# A nanobody on the Apple domain-containing protein of *Anisakis simplex*

The target is the Apple domain-containing protein from the nematode *Anisakis simplex*, and the binder is a nanobody.

Target sequence: MCTCFVKYEDRDMPLAVKPYSVVENPYDSSEESCLATCLQNSQCQGVVFGIVGGRDVFTCEFYDKQFNDELNDQLIYEPYVHTYFKKDTKCETQS

Starting nanobody, with both chains numbered sequentially from their first residue: EVQLAESGGGLVEPGGSLRLSCAASGRTDSIYRLGWGRQAPGKQRELVATIYRDGITNYVDSVKGRFTISRDNAKNTVYLQMNSLKPEDTAVYYCNARFFNLRLYRDDSWGQGTQVTVSS

Backbone model:
Amino acid sequence: MCTCFVKYEDRDMPLAVKPYSVVENPYDSSEESCLATCLQNSQCQGVVFGIVGGRDVFTCEFYDKQFNDELNDQLIYEPYVHTYFKKDTKCETQS
Amino acid sequence: EVQLAESGGGLVEPGGSLRLSCAASGRTDSIYRLGWGRQAPGKQRELVATIYRDGITNYVDSVKGRFTISRDNAKNTVYLQMNSLKPEDTAVYYCNARFFNLRLYRDDSWGQGTQVTVSS
Repeated sequence: MCTCFVKYEDRDMPLAVKPYSVVENPYDSSEESCLATCLQNSQCQGVVFGIVGGRDVFTCEFYDKQFNDELNDQLIYEPYVHTYFKKDTKCETQS
Repeated sequence: EVQLAESGGGLVEPGGSLRLSCAASGRTDSIYRLGWGRQAPGKQRELVATIYRDGITNYVDSVKGRFTISRDNAKNTVYLQMNSLKPEDTAVYYCNARFFNLRLYRDDSWGQGTQVTVSS
């Protein structure tokens, strides 16, 4: 799963960069399910996943913005929140 | 959806201390991070201290060791204890909250600000 993404640990999107979708049930989200959802949707180019609250409140957000140096420079430090950019090359899920 | 009210600003001598307070109201259960930003004359506003619901805190280097952020969950209030104040700390200080809106997207609110002036 992570082989399809470049992971930026403890890095978050600024609020000005808006996701096109978020999960409806944050308590059922996991890193694996969040990334897999992005891989199944051609619109998705990036993911933010992590713990944003002190009580198991997760975020899983999907972005249609392609990775570039400008966007990378906008990432901000946020412990336990990670940003993933889909790789440019064709990605295959391995079992 | 979240309203913030700051208090505690004032005039203080270099080396002095002030404690800022910010009361949050509205959809406070949706708040996942509280914080303080400041804006000095002619500068852009910068976030200087944050505290998450689980108690994790972060500070910018210029205030580490001098400022302490804390919260009282029962009162939905966040505090900024500012010690060893310097003239360069002079700014309007704004309370900040990050929260989930009704559609579960992340959003934020800022207060109206409170003036802190450090001068001899």

Every effect on binding described here comes from a computed score for the modelled interface, and the structures are models too; nothing was measured at the bench.

## CDR3 against D12, L15 and the P19–V22 stretch

The first design carries R98P/Y105D/D108E, all in CDR3. In the starting nanobody, R98 forms a salt bridge with target D12 and lies against L15. Y105 sits on P19 and V22, and its side chain hydrogen-bonds to the backbone of Y20. D108 rests against L15. With R98P/Y105D/D108E, the overall complex is predicted to be more loosely bound than the starting design, which stays as the incumbent. The model does not settle on a reliable pose, so the new contacts cannot be read. A likely contributor is the loss of charge at 98, since proline cannot form a salt bridge with D12, but the three mutations are not separated.

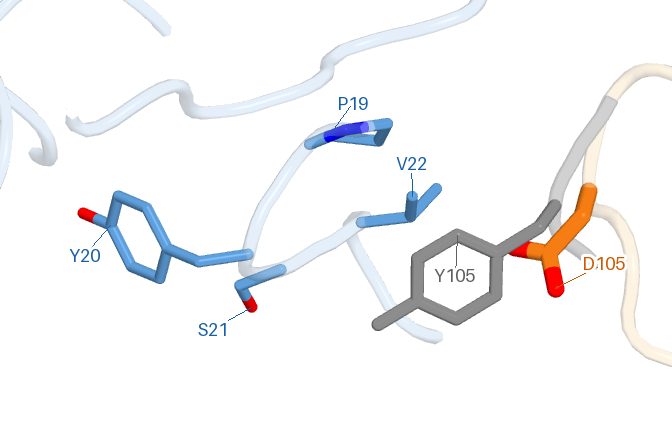
Close-up of Y105D with target residues P19, Y20, S21 and V22; the old side chain is gray, the new one orange and the target's residues blue. Dashes in these pictures mark polar contacts in a single prediction; the text counts only contacts that most of the models share.

## The tip of CDR1 and the E78 carboxylate

The next design pairs R33T in CDR1 with L104G in CDR3. In the incumbent, R33 makes a salt bridge with target E78, while L104 only grazes V22, V23 and E24. Per the run, R33T/L104G appears to boost binding, and both mutations are carried forward. The contacts do not explain this. T33 comes no closer than a light brush with G53, G104 keeps only a faint contact with V22, and binder Y52, which is unchanged, loses its hydrogen bond to E78. On paper the interface has given up polar contacts, yet the prediction improves, and nothing here shows which of the two mutations is responsible.

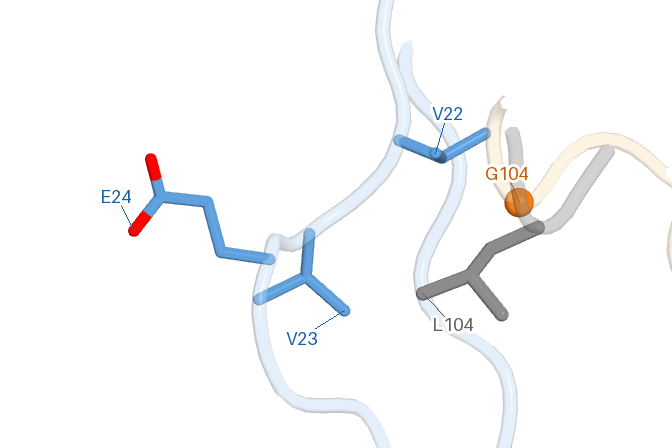
Close-up of L104G with target residues V22, V23 and E24.

## CDR2 over Y77 and P79

Now Y52T and N58H in CDR2 are combined with Y105N in CDR3. In the incumbent, Y52 lies on target G53, and N58 has no steady partner. Y105 covers P19, S21 and V22 and hydrogen-bonds through its side chain to the backbone of Y20. Swapping in Y52T/N58H/Y105N is predicted to leave the nanobody a stronger binder of the target, so all three mutations join the incumbent. T52 now sits against P79 and H58 against Y77, while N105 keeps only a slight contact with V22. Elsewhere, Y32 reaches E78 and T33 hydrogen-bonds to it, although binder R53 ends up close to target R55, which has the same charge. A plausible reason for the gain is the new aromatic contact between H58 and Y77, but the mutations arrive together and the credit cannot be divided.

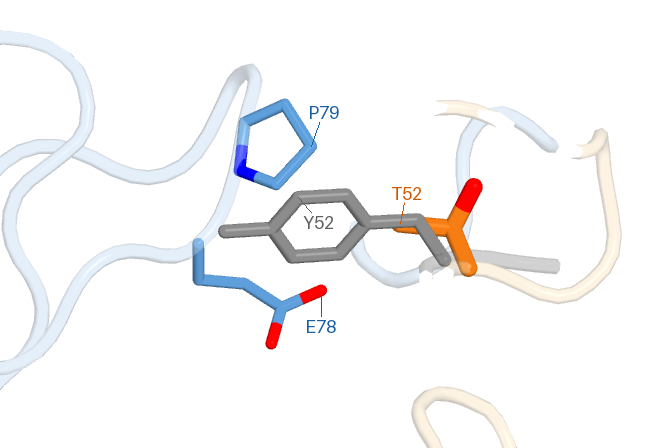
Close-up of Y52T with target residues E78 and P79, the old binder laid onto the new pose.

## The valine patch under residue 100

F100L is a single mutation in CDR3. F100 lies across target V52 and V57. The predicted affinity of the F100L variant, set against the incumbent, comes out about even, and the incumbent keeps F100. L100 holds on to V57 but not V52. Around it, binder D54 gains a salt bridge with R55, R106 gains a hydrogen bond to Y63, and R53 is no longer crowded against R55. The likely reason for so little change is that leucine, like phenylalanine, is nonpolar and suits a surface made of valines.

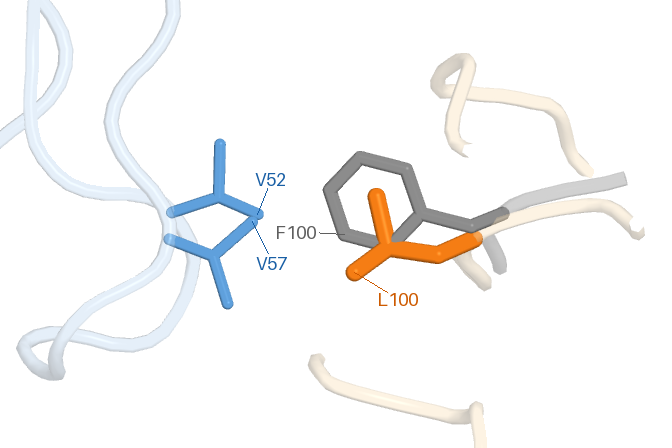
Close-up of F100L with target residues V52 and V57.

## CDR1 and CDR2 around V52 and P79

The design that follows changes Y32K in CDR1 and T52R/I56T in CDR2. In the incumbent, Y32 contacts target V52, G53 and E78, while T52 and I56 both rest on P79. With Y32K/T52R/I56T, the overall complex is predicted to be far more loosely bound, and the incumbent stands. No trustworthy pose comes out, so the fate of these contacts is unknown. The probable cost is nonpolar surface, since all three replacements are more polar than the residues they displace, but the design does not show which one matters most.

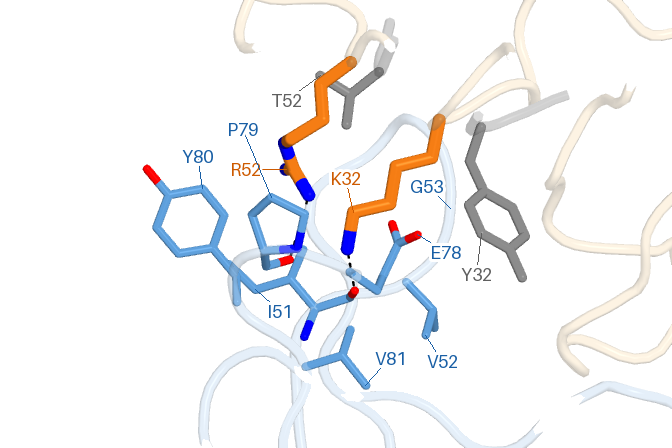
Close-up of Y32K and T52R with target residues I51, V52, G53, E78, P79, Y80 and V81.

T52N/H58Y/D108S spans CDR2 and CDR3. T52 touches target P79, H58 stacks its contacts on Y77, and D108 sits against L15. Per the run, T52N/H58Y/D108S appears to compromise binding severely, and none of it is kept. Again the model is too uncertain to show new contacts. Asparagine lacks threonine's methyl group, which may weaken the contact with P79, but that alone hardly accounts for so large a predicted loss. H58Y keeps an aromatic ring over Y77, so its part in the result remains unclear.

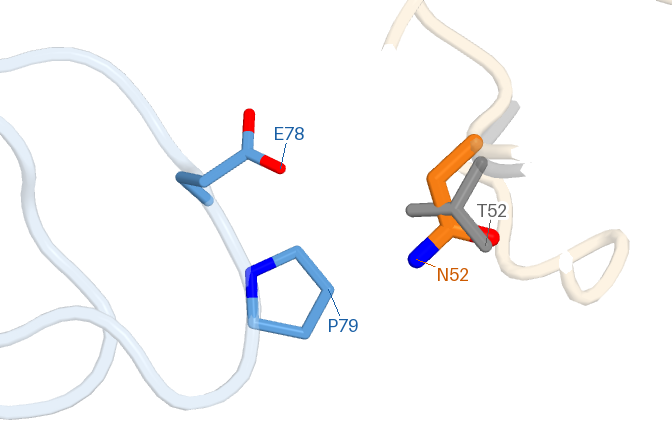
Close-up of T52N with target residues E78 and P79.

## R98 between L15 and E78

Next come H58W in CDR2 and R98Y/D107Y in CDR3. H58 lies on target Y77. R98 now does several jobs: it covers L15 and I76, its side chain hydrogen-bonds to the backbone of Y77, and it forms a salt bridge with E78. D107 makes a salt bridge with K18. Swapping in H58W/R98Y/D107Y is predicted to leave the nanobody a far weaker binder of the target, and the incumbent is unchanged. The new pose is not dependable enough to describe. The most likely problem is charge: tyrosine at 98 and 107 cannot replace the salt bridges to E78 and K18. Whether H58W also hurts cannot be told from this combination.

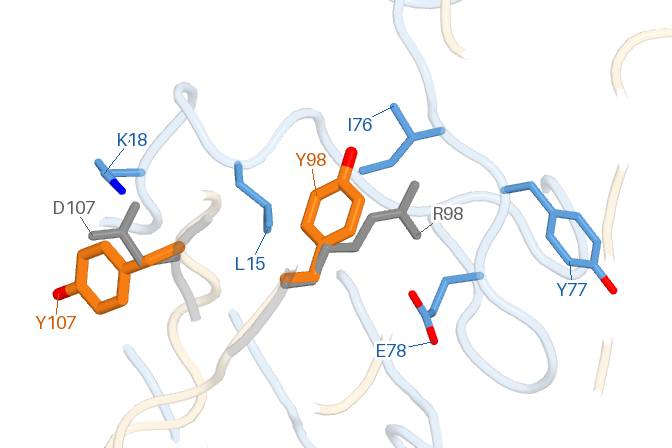
Close-up of R98Y and D107Y with target residues L15, K18, I76, Y77 and E78, the variant laid onto the earlier design's pose.

## Residue 52 and its neighbor I56

T52L is tried by itself, in CDR2, where T52 rests on target P79. The predicted affinity of the T52L variant, set against the incumbent, comes out behind, and T52 is retained. L52 still reaches P79 and adds G53, but I56 loses its own contact with P79. Leucine is bulkier than threonine, so it may be taking space on P79 that I56 would otherwise use. More nonpolar surface at 52 is not, by itself, predicted to help.

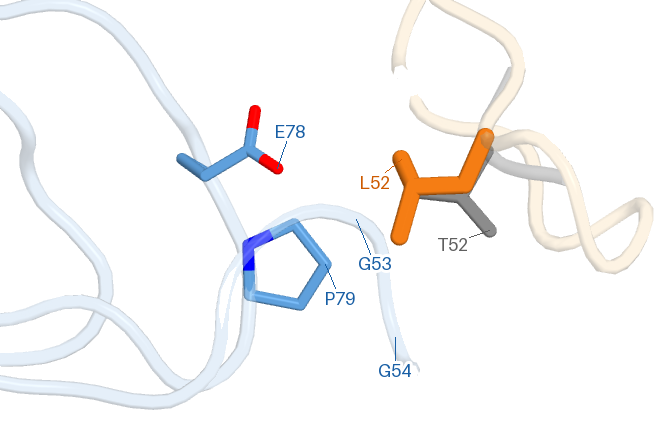
Close-up of T52L with target residues G53, G54, E78 and P79.

## The nonpolar side of CDR3

F100L/N105F/D108F changes three CDR3 positions. F100 covers target V52 and V57, N105 has little more than a glancing contact with V22, and D108 sits on L15. With F100L/N105F/D108F, the overall complex is predicted to be more tightly bound, and the three mutations become part of the incumbent. L100 lies on V52, F105 now covers V22 and E24, and F108 stays on L15. Unchanged residues shift as well: I56 reaches Y77 and W110 reaches L15, whereas R106 leaves L15 and D107 loses its salt bridge with K18. The gain probably reflects added nonpolar contact at V22, where asparagine offered little. F100L was about neutral alone in the earlier incumbent, which points toward the other two mutations without proving it.

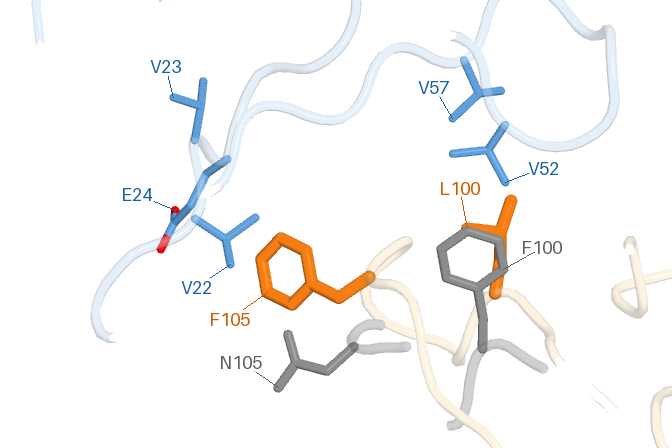
Close-up of F100L and N105F with target residues V22, V23, E24, V52 and V57.

H58F in CDR2 is then joined with N96F in CDR3. H58 sits on target Y77, and N96 lies just within reach of L15. Per the run, H58F/N96F appears to compromise binding badly, so both are dropped. No dependable pose is available to show why. Phenylalanine is much larger than asparagine and may not fit at 96, but this is a guess, and H58F could be at fault instead.

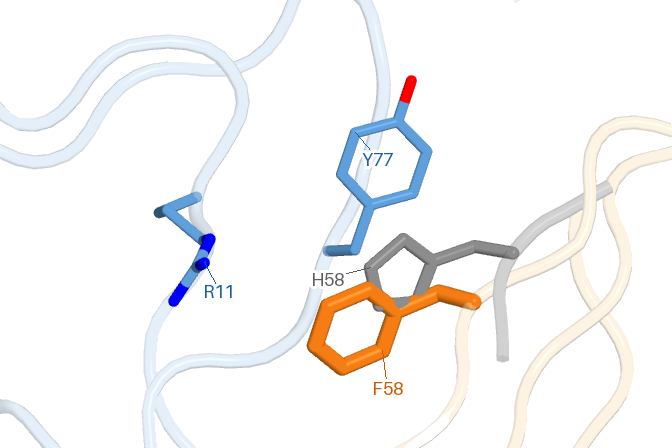
Close-up of H58F with target residues R11 and Y77.

F108H stands alone in CDR3, where F108 covers target L15. Swapping in F108H is predicted to leave the nanobody a stronger binder of the target, and H108 enters the incumbent. H108 makes the same contact with L15 as phenylalanine did, so the listed contacts do not explain the improvement. Histidine is aromatic but more polar, which may suit this spot better.

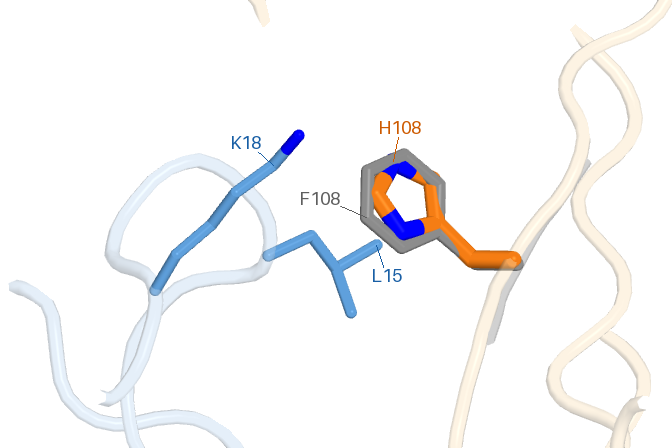
Close-up of F108H with target residues L15 and K18.

## R106 and the acidic pair D12 and E61

The next design combines D29F/Y32I in CDR1 with R106Y in CDR3. D29 comes only marginally near target R55. Y32 lies against V52 and E78. R106 forms salt bridges with both D12 and E61 and also covers V52. The predicted affinity of the D29F/Y32I/R106Y variant, set against the incumbent, comes out far behind, and the incumbent holds. The modelled pose is too unsure to interpret. Tyrosine at 106 has no positive charge to offer D12 and E61, which is a likely part of the loss, though the other two mutations may contribute.

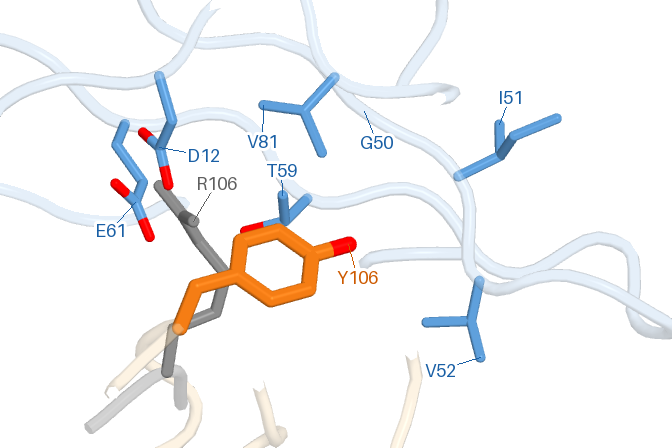
Close-up of R106Y with target residues D12, G50, I51, V52, T59, E61 and V81.

## Y32 and R98, on either side of E78

Y32N in CDR1 comes with R98P in CDR3. Y32 contacts target V52 and E78. R98 makes salt bridges with D12 and E78, lies along L15 and E78, and hydrogen-bonds through its side chain to the backbone of Y77. With Y32N/R98P, the overall complex is predicted to be far more loosely bound, and neither mutation is kept. The contacts cannot be followed into the new model. Proline lacks arginine's charge, so the salt bridges to D12 and E78 are no longer possible at 98. Y32N may add to the damage.

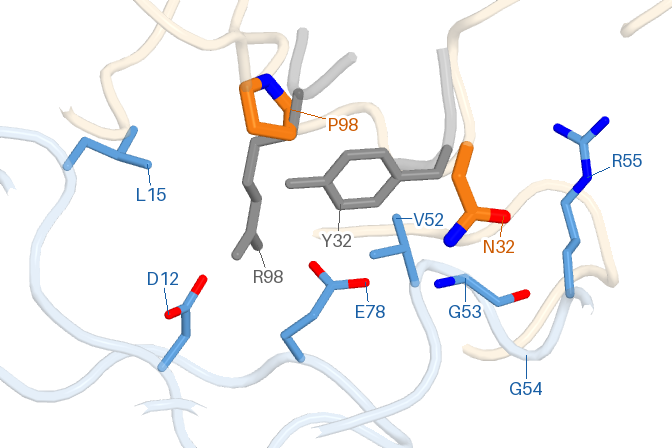
Close-up of R98P and Y32N with target residues D12, L15, V52, G53, G54, R55 and E78, the variant laid onto the earlier design's pose.

Y32A tests the CDR1 position alone, replacing the ring that touches target V52 and E78. Per the run, Y32A appears to compromise binding severely, and Y32 remains. Although the resulting pose is unreliable, the effect belongs to this one mutation. Alanine is simply too small to cover what tyrosine covers, which is the likely reason.

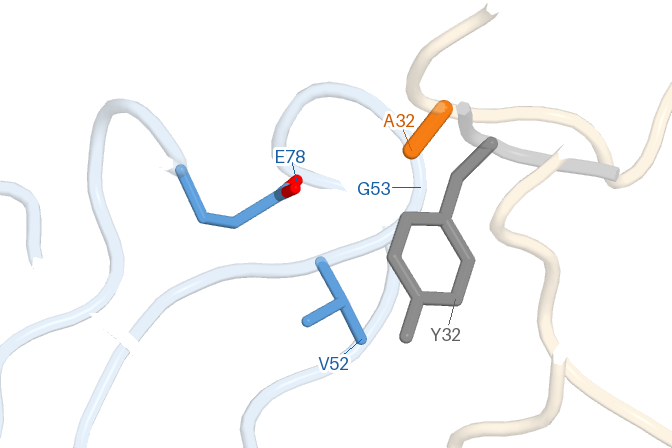
Close-up of Y32A with target residues V52, G53 and E78.

## CDR2 and R106 together

T52L/R53D in CDR2 is paired with R106H in CDR3. T52 touches target P79, R53 sits uncomfortably near the like-charged R55, and R106 bridges to D12 and E61 while covering V52. Swapping in T52L/R53D/R106H is predicted to leave the nanobody a far weaker binder of the target, and the incumbent does not change. There is no settled pose to read. Histidine is usually less positively charged than arginine, so weaker pairing with D12 and E61 is a reasonable suspicion. R53D would place an opposite charge near R55, but any benefit from that is hidden within the combination.

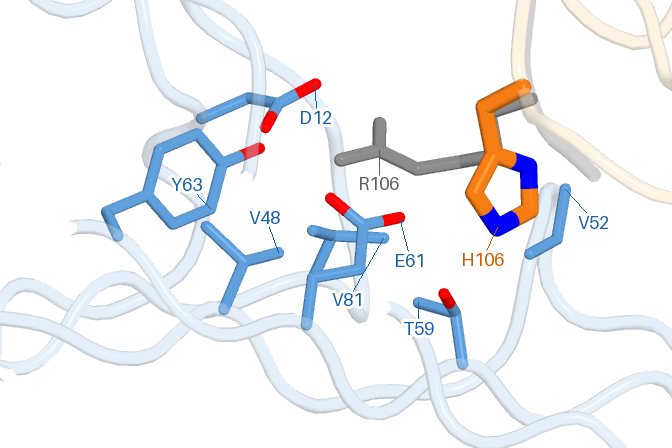
Close-up of R106H with target residues D12, V48, V52, T59, E61, Y63 and V81, the variant laid onto the earlier design's pose.

## The CDR1 ring and the CDR3 phenylalanine

Y32R/T33S in CDR1 is combined with F105P in CDR3. Y32 contacts target V52 and E78, T33 hydrogen-bonds to E78, and F105 covers V22 and E24. The predicted affinity of the Y32R/T33S/F105P variant, set against the incumbent, comes out far behind, and all three mutations are set aside. The new interface is not modelled reliably. Two aromatic rings disappear, at 32 and 105, which probably costs contact with V52 and V22. Serine keeps the hydroxyl of threonine, so T33S looks the mildest change chemically, but it is not tested alone.

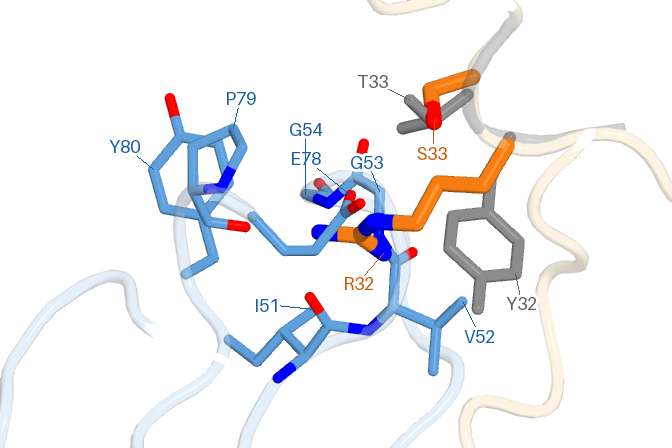
Close-up of Y32R and T33S with target residues I51, V52, G53, G54, E78, P79 and Y80, the variant laid onto the earlier design's pose.

Y32K returns to CDR1 as a single mutation, again replacing the tyrosine on target V52 and E78. With Y32K, the overall complex is predicted to be far more loosely bound, and the incumbent keeps Y32. This time the contacts can be read: K32 forms a salt bridge with E78, lies along it, and hydrogen-bonds through its side chain to the backbone of I51 and P79. What is missing is the contact with V52. The new polar contacts evidently do not make up the difference in the model, probably because lysine cannot replace the aromatic surface.

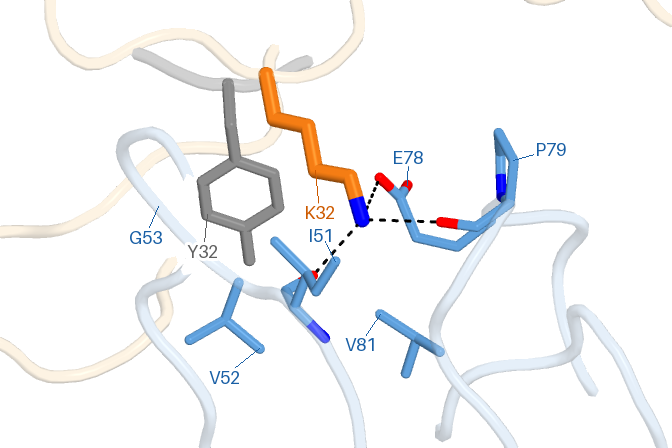
Close-up of Y32K with target residues I51, V52, G53, E78, P79 and V81.

## The overall best design

The best design is the incumbent that gained F108H. Relative to the starting nanobody it carries R33T, Y52T, N58H, F100L, L104G, Y105F and D108H, and it is predicted to bind far better than the start. Confidence in its modelled interface is moderate.

Final nanobody: EVQLAESGGGLVEPGGSLRLSCAASGRTDSIYTLGWGRQAPGKQRELVATITRDGITHYVDSVKGRFTISRDNAKNTVYLQMNSLKPEDTAVYYCNARFLNLRGFRDHSWGQGTQVTVSS

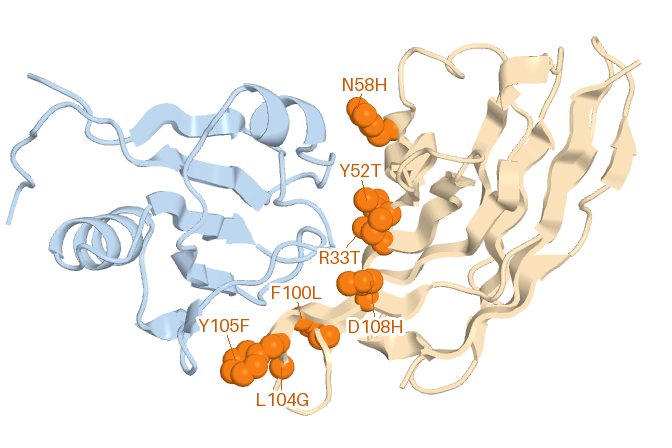
The whole final complex, with the target pale blue, the binder pale orange and the side chains that differ from the start shown as orange spheres.

## What this target wants from a binder

The predictions favor a tyrosine at binder position 32, against target V52 and E78. Alanine and lysine each fail there alone, and the lysine result suggests that a salt bridge with E78 is no substitute for the ring. Asparagine, isoleucine and arginine also fare badly, though always in company.

They also favor arginines at 98 and 106, placed to pair with the target's acidic residues: D12 and E78 for R98, D12 and E61 for R106. Every design that removes either arginine is predicted to do worse, but none removes one alone, so the case is consistent rather than proven.

At 100, a nonpolar side chain suits V52 and V57, and leucine and phenylalanine look interchangeable when compared directly. At 105, phenylalanine over V22 is the favored choice, while aspartate and proline appear only in losing combinations. At 108, histidine on L15 is predicted to beat phenylalanine in a clean comparison.

In CDR2, threonine at 52 is favored over leucine beside P79, so bulk is best avoided there; arginine and asparagine do poorly in combinations. Histidine at 58 over Y77 belongs to the best design, and no combination that replaces it with another aromatic residue is predicted to hold up, though its own contribution is never isolated. The closeness of binder R53 to target R55 remains an apparent flaw without a tested remedy.